The binder covered a largely hydrophobic surface of strands and loops on its target, a PEP-CTERM sorting domain-containing protein from a Planctomycetota bacterium.

Target sequence: MRLSMTCLLLVGVLVAGSTEAQTTGFPGFNDYTITGLGSGSTSCTALTFATPVTLNFQISTAGPGRVVYLMASDLPCFPGTFTGFTCQGTTFDLIWTPSFFFTPLPLTGPFGFTGTSLAVPPLLAPFRFSTQCAIIDPGCAGLVLFTQAYEVILI

Starting binder, a 66-residue minibinder: MRHIMFSEKLKKKGEELVKEILEELNAKLIESLPPFSHYKGILDGKKANILAVRAKDFIHIIIIEQ

Computed backbone of the complex, before any changes:
């Protein structure tokens, strides 16, 4: 009986964990990292980098040929706007402004990865931006999977 | 998935093509959250989702049959 209760509890925990919106990632699970940091973080986690630094934005998705957008805002991260076109309960966590940065990344390669790099020069004053990626997933009833977002602080 | 992107230099053509695609698919706007616009329509007798992304430097239209 005690072993059966333990097995039931472990199975229940695993099933419950597997049905929630993806906020963490392994390759192929909608993960967004910046210079190797933030994998599996909750949305709007702060990442601080001393300048100069090369920021490597890396996104993993479920497969090749996915459209991925890199987004950035000069306003603070604000979770979690739901839309009718998102899947898995992911939210748009940035605030749209006229200065909103929005660019498509290369289509994902054979292993579902894409990314880009930004070389940041030494800054005279701290600079902050928020950022998130949007993944277009044709296997998703909604269309869009939003990754976790970050507050990026450059010092 | 079918998708077409138009750079800033071709935005006028991109808007014209988006209009033509939406009309051909009998698409109806479901929701807009800038820069995204989500439509539903019919392509070859099947339901289709259409996402139009209108950014400063490009227009991107994505069509996914269900």
């Amino acid at each position: 009986m005690r072993l059966s209760m333990t097995c039931l509890l472990l199975v229940g925990v695993l099933v419950a964990g597997s049905t929630e919106a993806q906020t963490t990632g392994f390759p192929g699970f909608n993960d967004y990292t910046i210079t190797g940091l933030g994998s599996g973080s909750t949305s709007c986690t702060a990442l601080t980098f001393a300048t100069p630094v090369t920021l490597n934005f890396q996104i993993s998705t479920a497969g090749p040929g996915r459209v991925v957008y890199l987004m950035a805002s000069d306003l603070p991260c604000f979770p979690g706007t739901f839309t009718g076109f998102t899947c898995q309960g992911t939210t748009f966590d940035l605030i749209w402004t006229p200065s909103f940065f929005f660019t498509p990344l290369p289509l994902t390669g054979p292993f579902g990865f894409t990314g880009t790099s930004l070389a940041v020069p030494p800054l005279l004053a701290p600079f902050r931006f928020s950022t998130q990626c949007a993944i277009i997933d044709p296997g998703c009833a909604g269309l869009v999977l939003f990754t976790q977002a970050y507050e990026v602080i450059l010092i | 998935m079918r998708h077409i992107m138009f750079s800033e230099k071709l935005k006028k053509k991109g808007e014209e093509l988006v209009k033509e695609i939406l009309e051909e698919l009998n698409a109806k706007l479901i929701e807009s959250l800038p820069p995204f616009s989500h439509y539903k329509g019919i392509l070859d007798g099947k339901k289709a989702n259409i996402l139009a992304v209108r950014a400063k430097d490009f227009i991107h239209i994505i069509i996914i049959e269900q």

The target's strands presented V67, Y69, F102, P104, I136 and F146, and its loops added F85, F92, W96, P138 and L143. The binder met these with its own strands and loops. Nothing was measured in the laboratory: all structures and outcomes were computed. Each trial made one or more substitutions in the reference, meaning the best binder so far, initially the starting design.

## Trial 1: P34G, F36I, L51W

Binder P34 touched target W96, binder F36 lay against target F85, F102 and F146, and binder L51 met target L143. The variant's predicted affinity sank far below that of the reference, and it could not be placed reliably on the target. A looser loop, a lost aromatic ring or crowding by tryptophan could each have contributed.

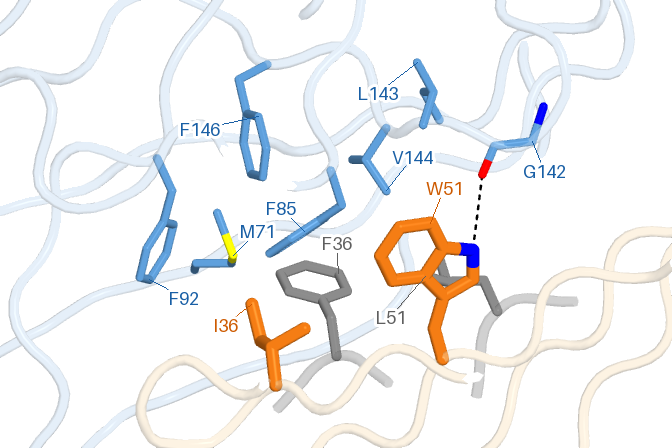
Binder substitutions L51W and F36I near target F85, L143 and F146, with old side chains gray, new ones orange and target residues blue. These views use one predicted model apiece and draw its polar contacts as dashes; the text follows the consensus of the predictions, so the two can differ.

## Trial 2: V53M

V53, on the binder's fourth strand, contacted target Y69 and F102. The substitution left the modelled complex about as stable as before and was not kept. Methionine reached the same rings, while the pose shifted and traded contacts elsewhere. Either nonpolar side chain apparently served here.

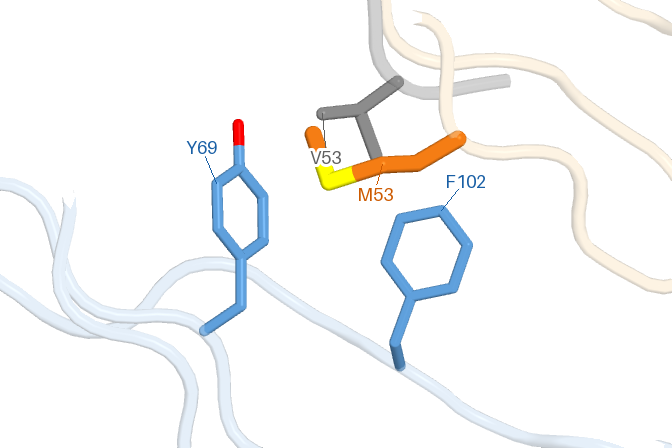
V53M beside target Y69 and F102.

## Trial 3: N49Y

N49, on the same binder strand, touched target L143. The predicted verdict on N49Y was improved binding, and the variant became the reference. Tyrosine rested on target A141 and G142, whose small size may have let the ring approach the loop. Contacts also changed elsewhere, with binder F36 gaining target Y69 and binder E31 losing a hydrogen bond to the target G84 backbone, so the benefit need not have been local.

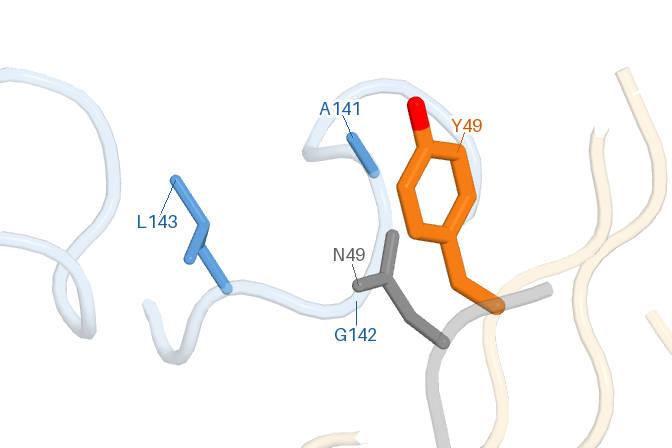
N49Y beside target A141, G142 and L143.

## Trial 4: M5W, L33I, P35G

Binder M5, L33 and P35 contacted target P104, F82 and F102, respectively. Together the substitutions greatly decreased the expected affinity, and no dependable pose emerged. Glycine removed a side chain facing an aromatic ring and may have loosened the loop, but its effect was not separated from the others.

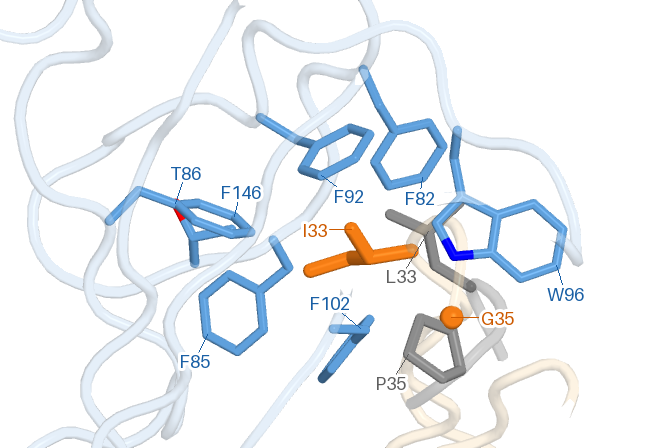
L33I and P35G near target F82, F85, W96 and F102.

## Trial 5: P35Y

P35, in the loop between the binder's second and third strands, touched target F102. Tyrosine at this position tended to improve predicted binding and was carried forward. It kept F102 and also reached target F92, W96 and F100, while binder E31 gained a hydrogen bond to the target F85 backbone. The larger ring probably filled an aromatic cluster that proline had only partly occupied.

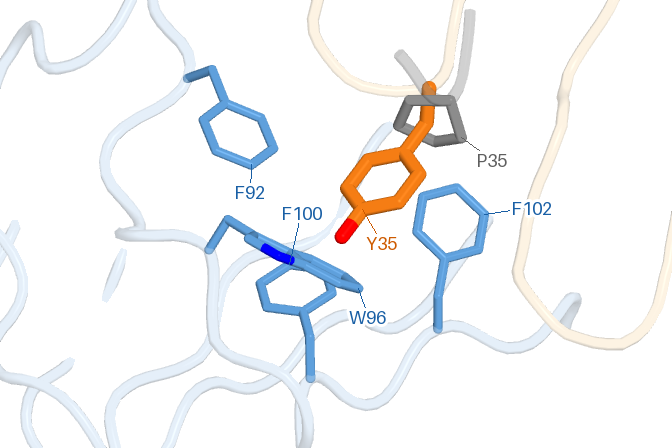
P35Y among target F92, W96, F100 and F102.

## Trial 6: L33V, L51F, A55V

Binder L33 contacted target T86 and F146, binder L51 now sat among target I136, L143 and V144, and binder A55 touched target F102. With these substitutions, the binder was predicted to bind far worse, and its placement became uncertain. All were nonpolar exchanges, suggesting that side-chain size and shape mattered as well as hydrophobicity.

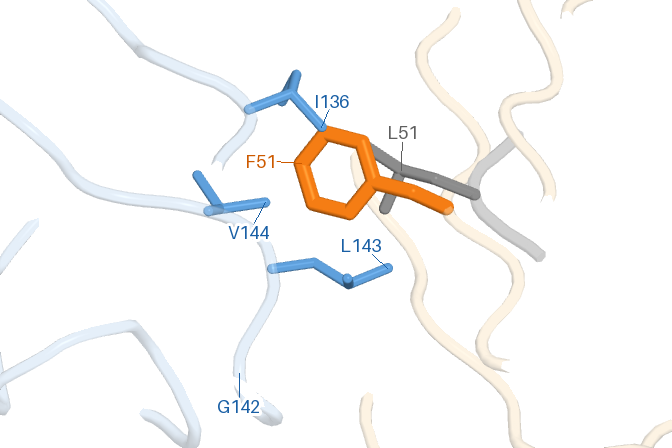
L51F near target I136, L143 and V144, with the variant laid onto the reference pose.

## Trial 7: L25N

L25, in the binder's helix, had no consistent contact with the target. The variant's computed affinity stayed roughly level, and the reference was retained. Asparagine likewise stayed clear of the target, which probably explained the tolerance, although binder I64 lost contact with target L143.

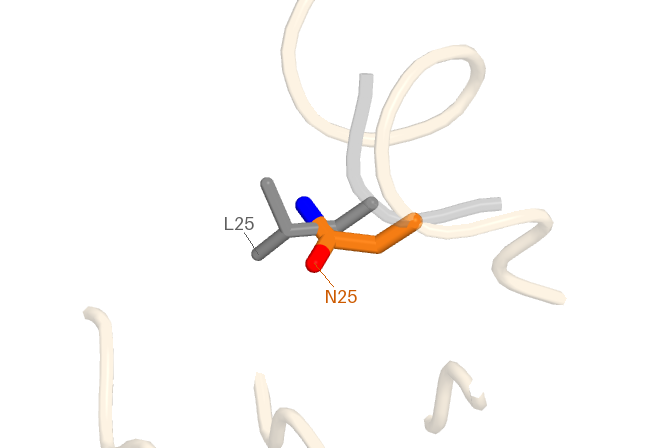
L25N, with no target residue close enough to be drawn.

## Trial 8: M1L, Y35W, F36Q

Binder M1 touched target V67, and binder Y35 occupied the aromatic cluster. Beside it, binder F36 contacted target Y69, F102, A134, V144 and F146. The combination strongly destabilized the modelled complex, leaving no trustworthy pose. A polar glutamine in such hydrophobic surroundings was a plausible cause, though tryptophan may also have fitted poorly.

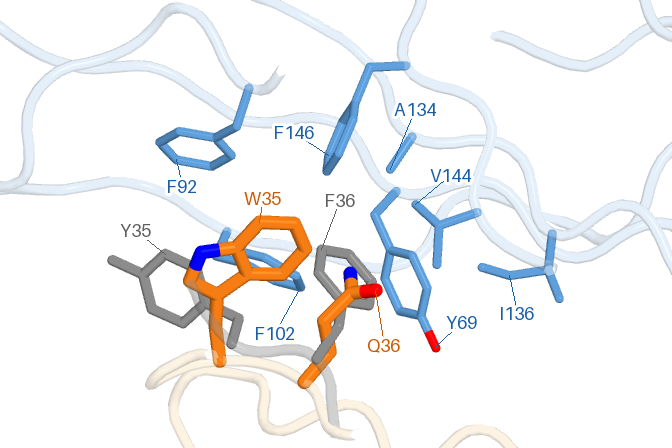
F36Q and Y35W near target Y69, F92, F102 and F146, with the variant overlaid on the reference pose.

## Trial 9: Y35H, L51I, V53I

Binder Y35 lay in the aromatic cluster, binder L51 against target I136, L143 and V144, and binder V53 against target Y69 and F102. The computed verdict was sharply reduced binding, without a well-defined complex. The smaller, more polar histidine may have filled the cluster less well, and the conservative isoleucine substitutions could not be cleared of a role.

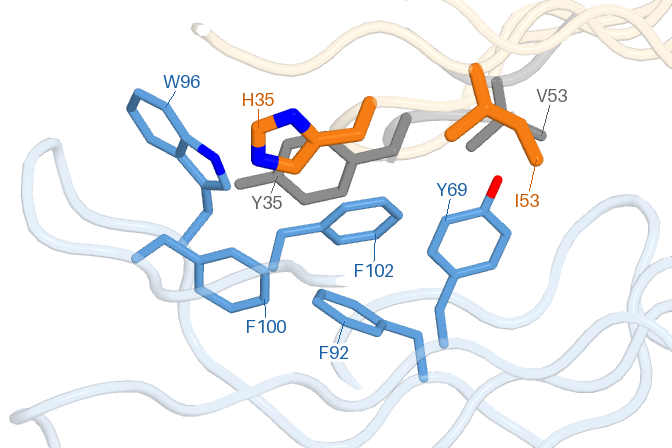
Y35H and V53I near target Y69, F92, W96 and F102.

## Trial 10: M1L, Y35L, I62Q

Binder M1 touched target V67, binder I62 met target V67 and I136, and binder Y35 faced the aromatic cluster. The changes markedly lowered predicted affinity, and the binder found no reliable position. Losing the ring at 35 or putting an amide against aliphatic side chains could have accounted for this.

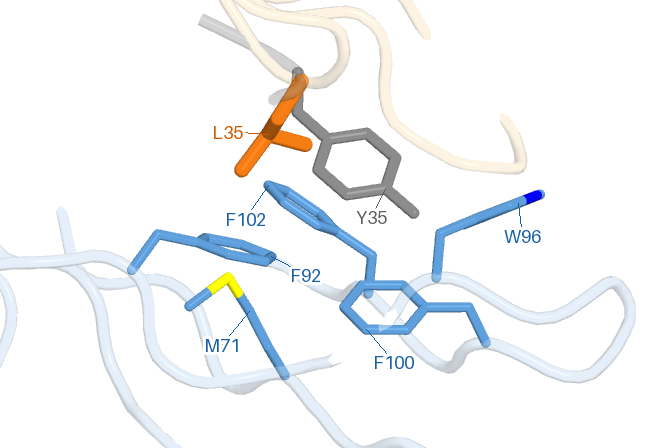
Y35L near target F92, W96, F100 and F102, with the variant superposed on the reference pose.

## Trial 11: Y49R, L51D, V53P

Along the binder's fourth strand, Y49 now touched target L143, L51 met target I136, L143 and V144, and V53 met target Y69 and F102. This set worsened predicted binding severely and gave no credible pose. Aspartate brought charge to a nonpolar patch, and proline, which lacks a backbone NH, may have disrupted the strand.

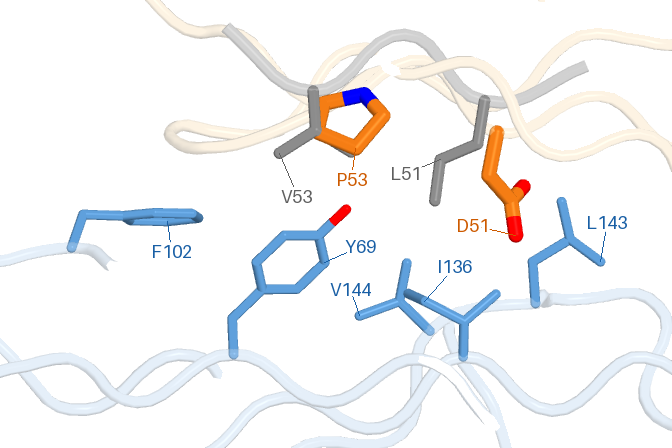
L51D and V53P near target Y69, F102, I136 and L143, with the variant laid onto the reference pose.

## Trial 12: F58L

F58, on the binder's fifth strand, rested against target Y69, F102 and P104. With leucine there, the binder was expected to bind far worse, and no pose could be assigned with confidence. Since leucine is also hydrophobic, this single substitution suggested a need for phenylalanine's broad, flat ring against the target's aromatic and proline rings.

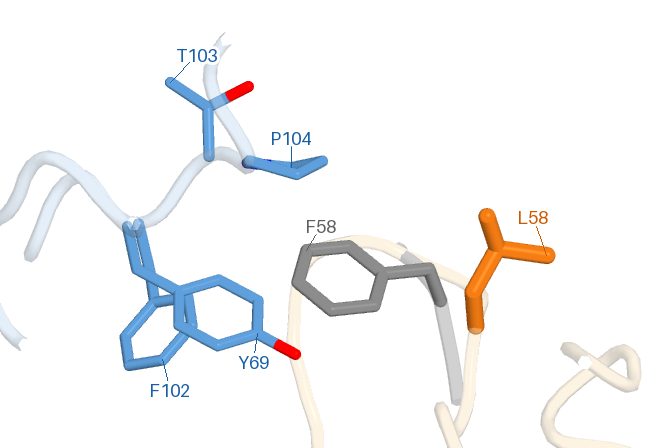
F58L near target Y69, F102 and P104, with the variant overlaid on the reference pose.

## Trial 13: K12E

K12, in the binder's helix, did not regularly touch the target. Predicted affinity remained about level with the reference, and the substitution was not kept. Glutamate made no lasting contact either, so the charge reversal probably lay too far from the interface to matter.

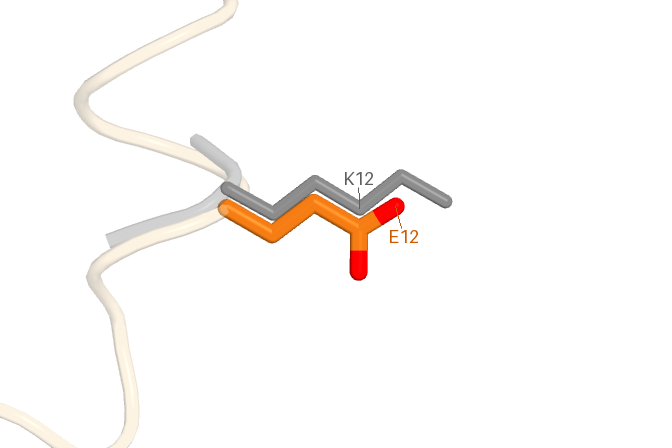
K12E, with no target residue near enough to be shown.

## Trial 14: I30W, F58L, I64L

Binder I30 touched target F85, binder F58 met target Y69, F102 and P104, and binder I64 contacted target P138 and L143. The modelled complex was greatly destabilized and its geometry uncertain. F58L alone had done as much, and the accompanying substitutions did not rescue it.

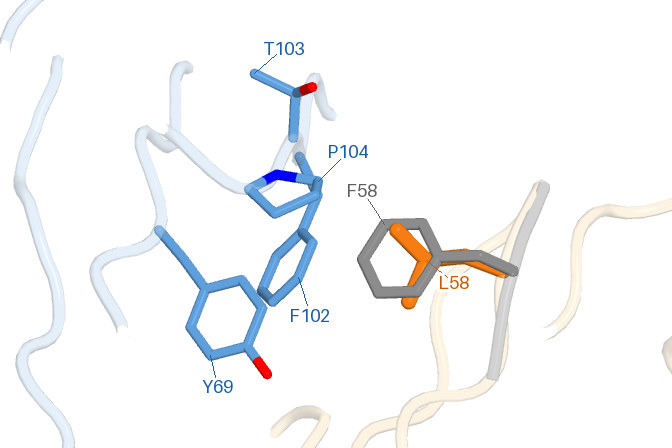
F58L beside target Y69, F102, T103 and P104.

## Trial 15: H3N, H38T, L51N

Binder H3 touched target L107. Binder H38 contacted target F85, G142 and L143 and hydrogen-bonded to the A141 backbone, while binder L51 met target I136, L143 and V144. The predicted verdict was much weaker binding, with no settled pose. Threonine may have been too short to replace histidine, and asparagine was probably ill suited to the nonpolar patch at 51.

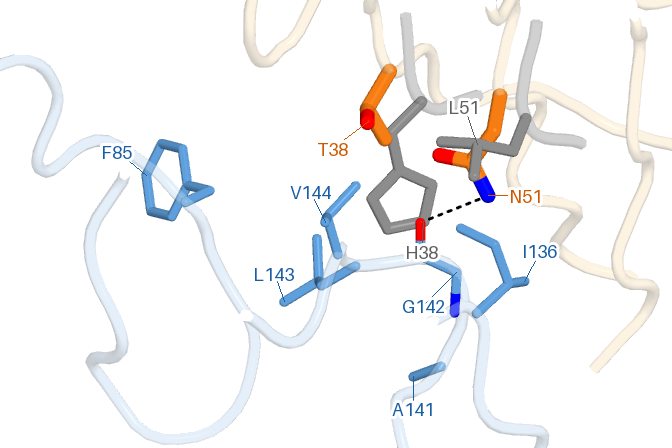
H38T and L51N near target F85, I136, A141 and L143.

## Trial 16: I30A, P34H, L51Y

Binder I30 touched target F85, binder P34 lay against target F82 and F92, and binder L51 met target I136, L143 and V144. The substitutions decreased computed affinity by a large margin. A30 lost its hold on the target, and H34 touched target W96 instead. Y51 contacted target I136 and G142 and hydrogen-bonded to the G142 and L143 backbones, but left V144. Binder L33 and F36 both lost target F146. The new hydrogen bonds apparently did not repay the lost hydrophobic packing.

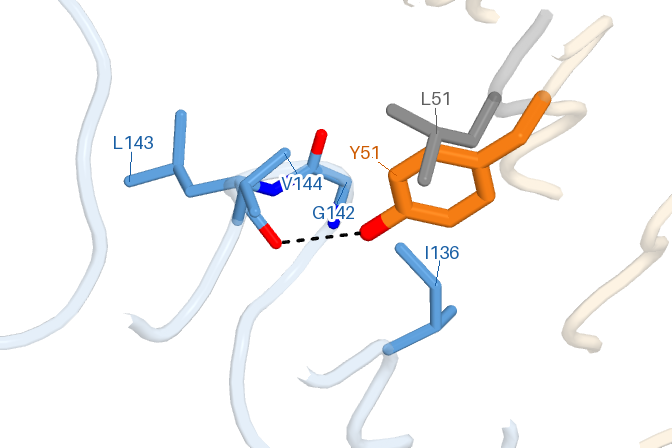
L51Y beside target I136, G142, L143 and V144.

## Trial 17: H3Y, L51M, I62M

Binder H3 touched target L107, binder L51 met target I136, L143 and V144, and binder I62 met target V67 and I136. The combination made predicted binding far worse, and the binder could not be positioned dependably. Flexible methionines may have fitted less snugly than branched side chains, although H3Y could also have been responsible.

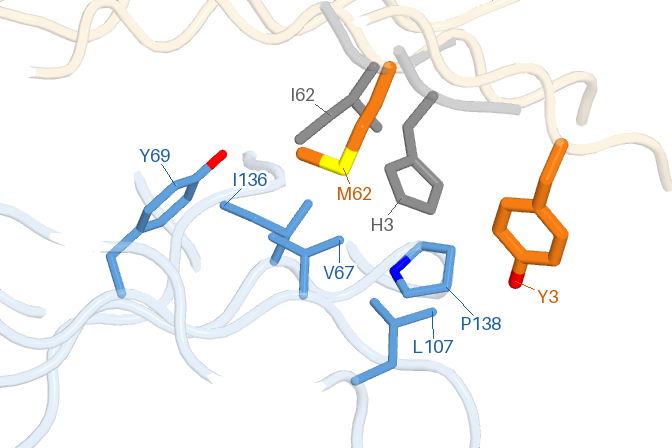
H3Y and I62M near target V67, L107 and I136, with the variant superposed on the reference pose.

## Trial 18: H3Q, Y49D, K56P

Binder H3 touched target L107 and binder Y49 touched target L143, while K56, in a binder loop, had no persistent target contact. With these substitutions, the binder was predicted to bind far better, and the variant became the reference. P56 now rested on target F102, whereas Q3 only grazed target G65, V67 and P138, and D49 only brushed L143. Elsewhere, binder L33 gained target V144, and binder M5 moved from target P104 to V67. Proline may have stiffened the loop while adding nonpolar contact, but no substitution was isolated, and the contacts did not readily explain so large a gain.

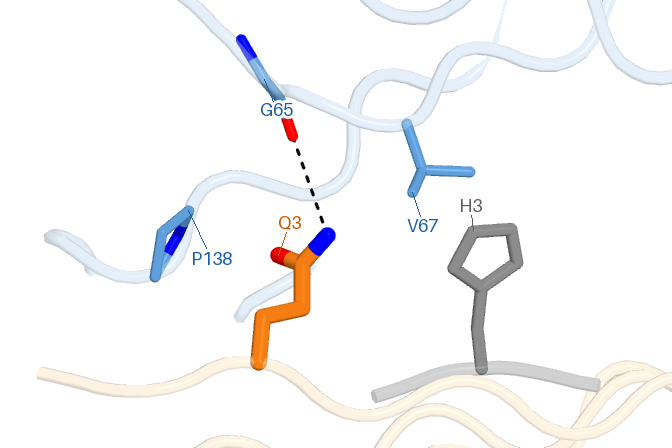
H3Q near target G65, V67 and P138, with the previous binder laid onto the new pose.

## The resulting design

The best design overall came from trial 18 and differed from the start by H3Q, P35Y, N49D and K56P. It was predicted to bind far better than the starting design, through a confidently modelled interface.

Final binder: MRQIMFSEKLKKKGEELVKEILEELNAKLIESLPYFSHYKGILDGKKADILAVRAPDFIHIIIIEQ

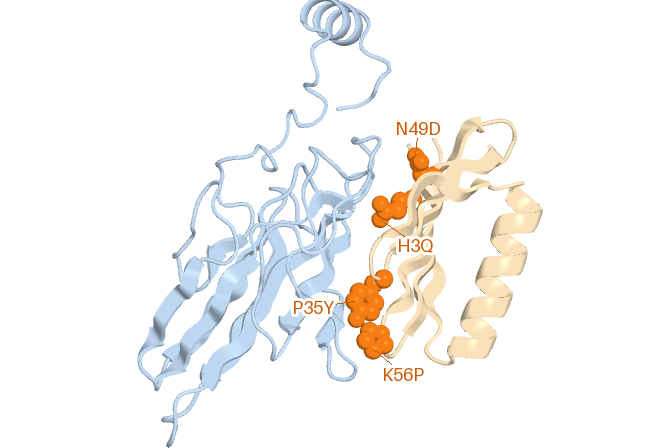
The final complex, with the target pale blue, the binder pale orange and side chains that differ from the start as orange spheres.

The predictions favored aromatic binder side chains against the target's aromatic surface. Single substitutions supported tyrosine at binder position 35, among target F92, W96, F100 and F102, and phenylalanine at 58, against target Y69, F102 and P104. Binder F36 lay between them, reaching from target Y69 to F146, though it was only replaced in combinations.

Nonpolar binder residues surrounded this core: L33 and P34 by target F82, valine or methionine at 53, P56 on target F102, and L51 and I62 on target I136. Every variant that replaced L51 fared far worse in prediction, although each carried other substitutions. Binder E31 and H60 supplied hydrogen bonds to the target F85 backbone and Y69. Position 49 did not require a ring in the final design, and helix positions 12 and 25 tolerated the polar substitutions tried.

The predictions argued most directly against leucine at 58. More tentatively, they disfavored glycine at 34 or 35, polar side chains at 36, 51 or 62, and proline within the binder's fourth strand.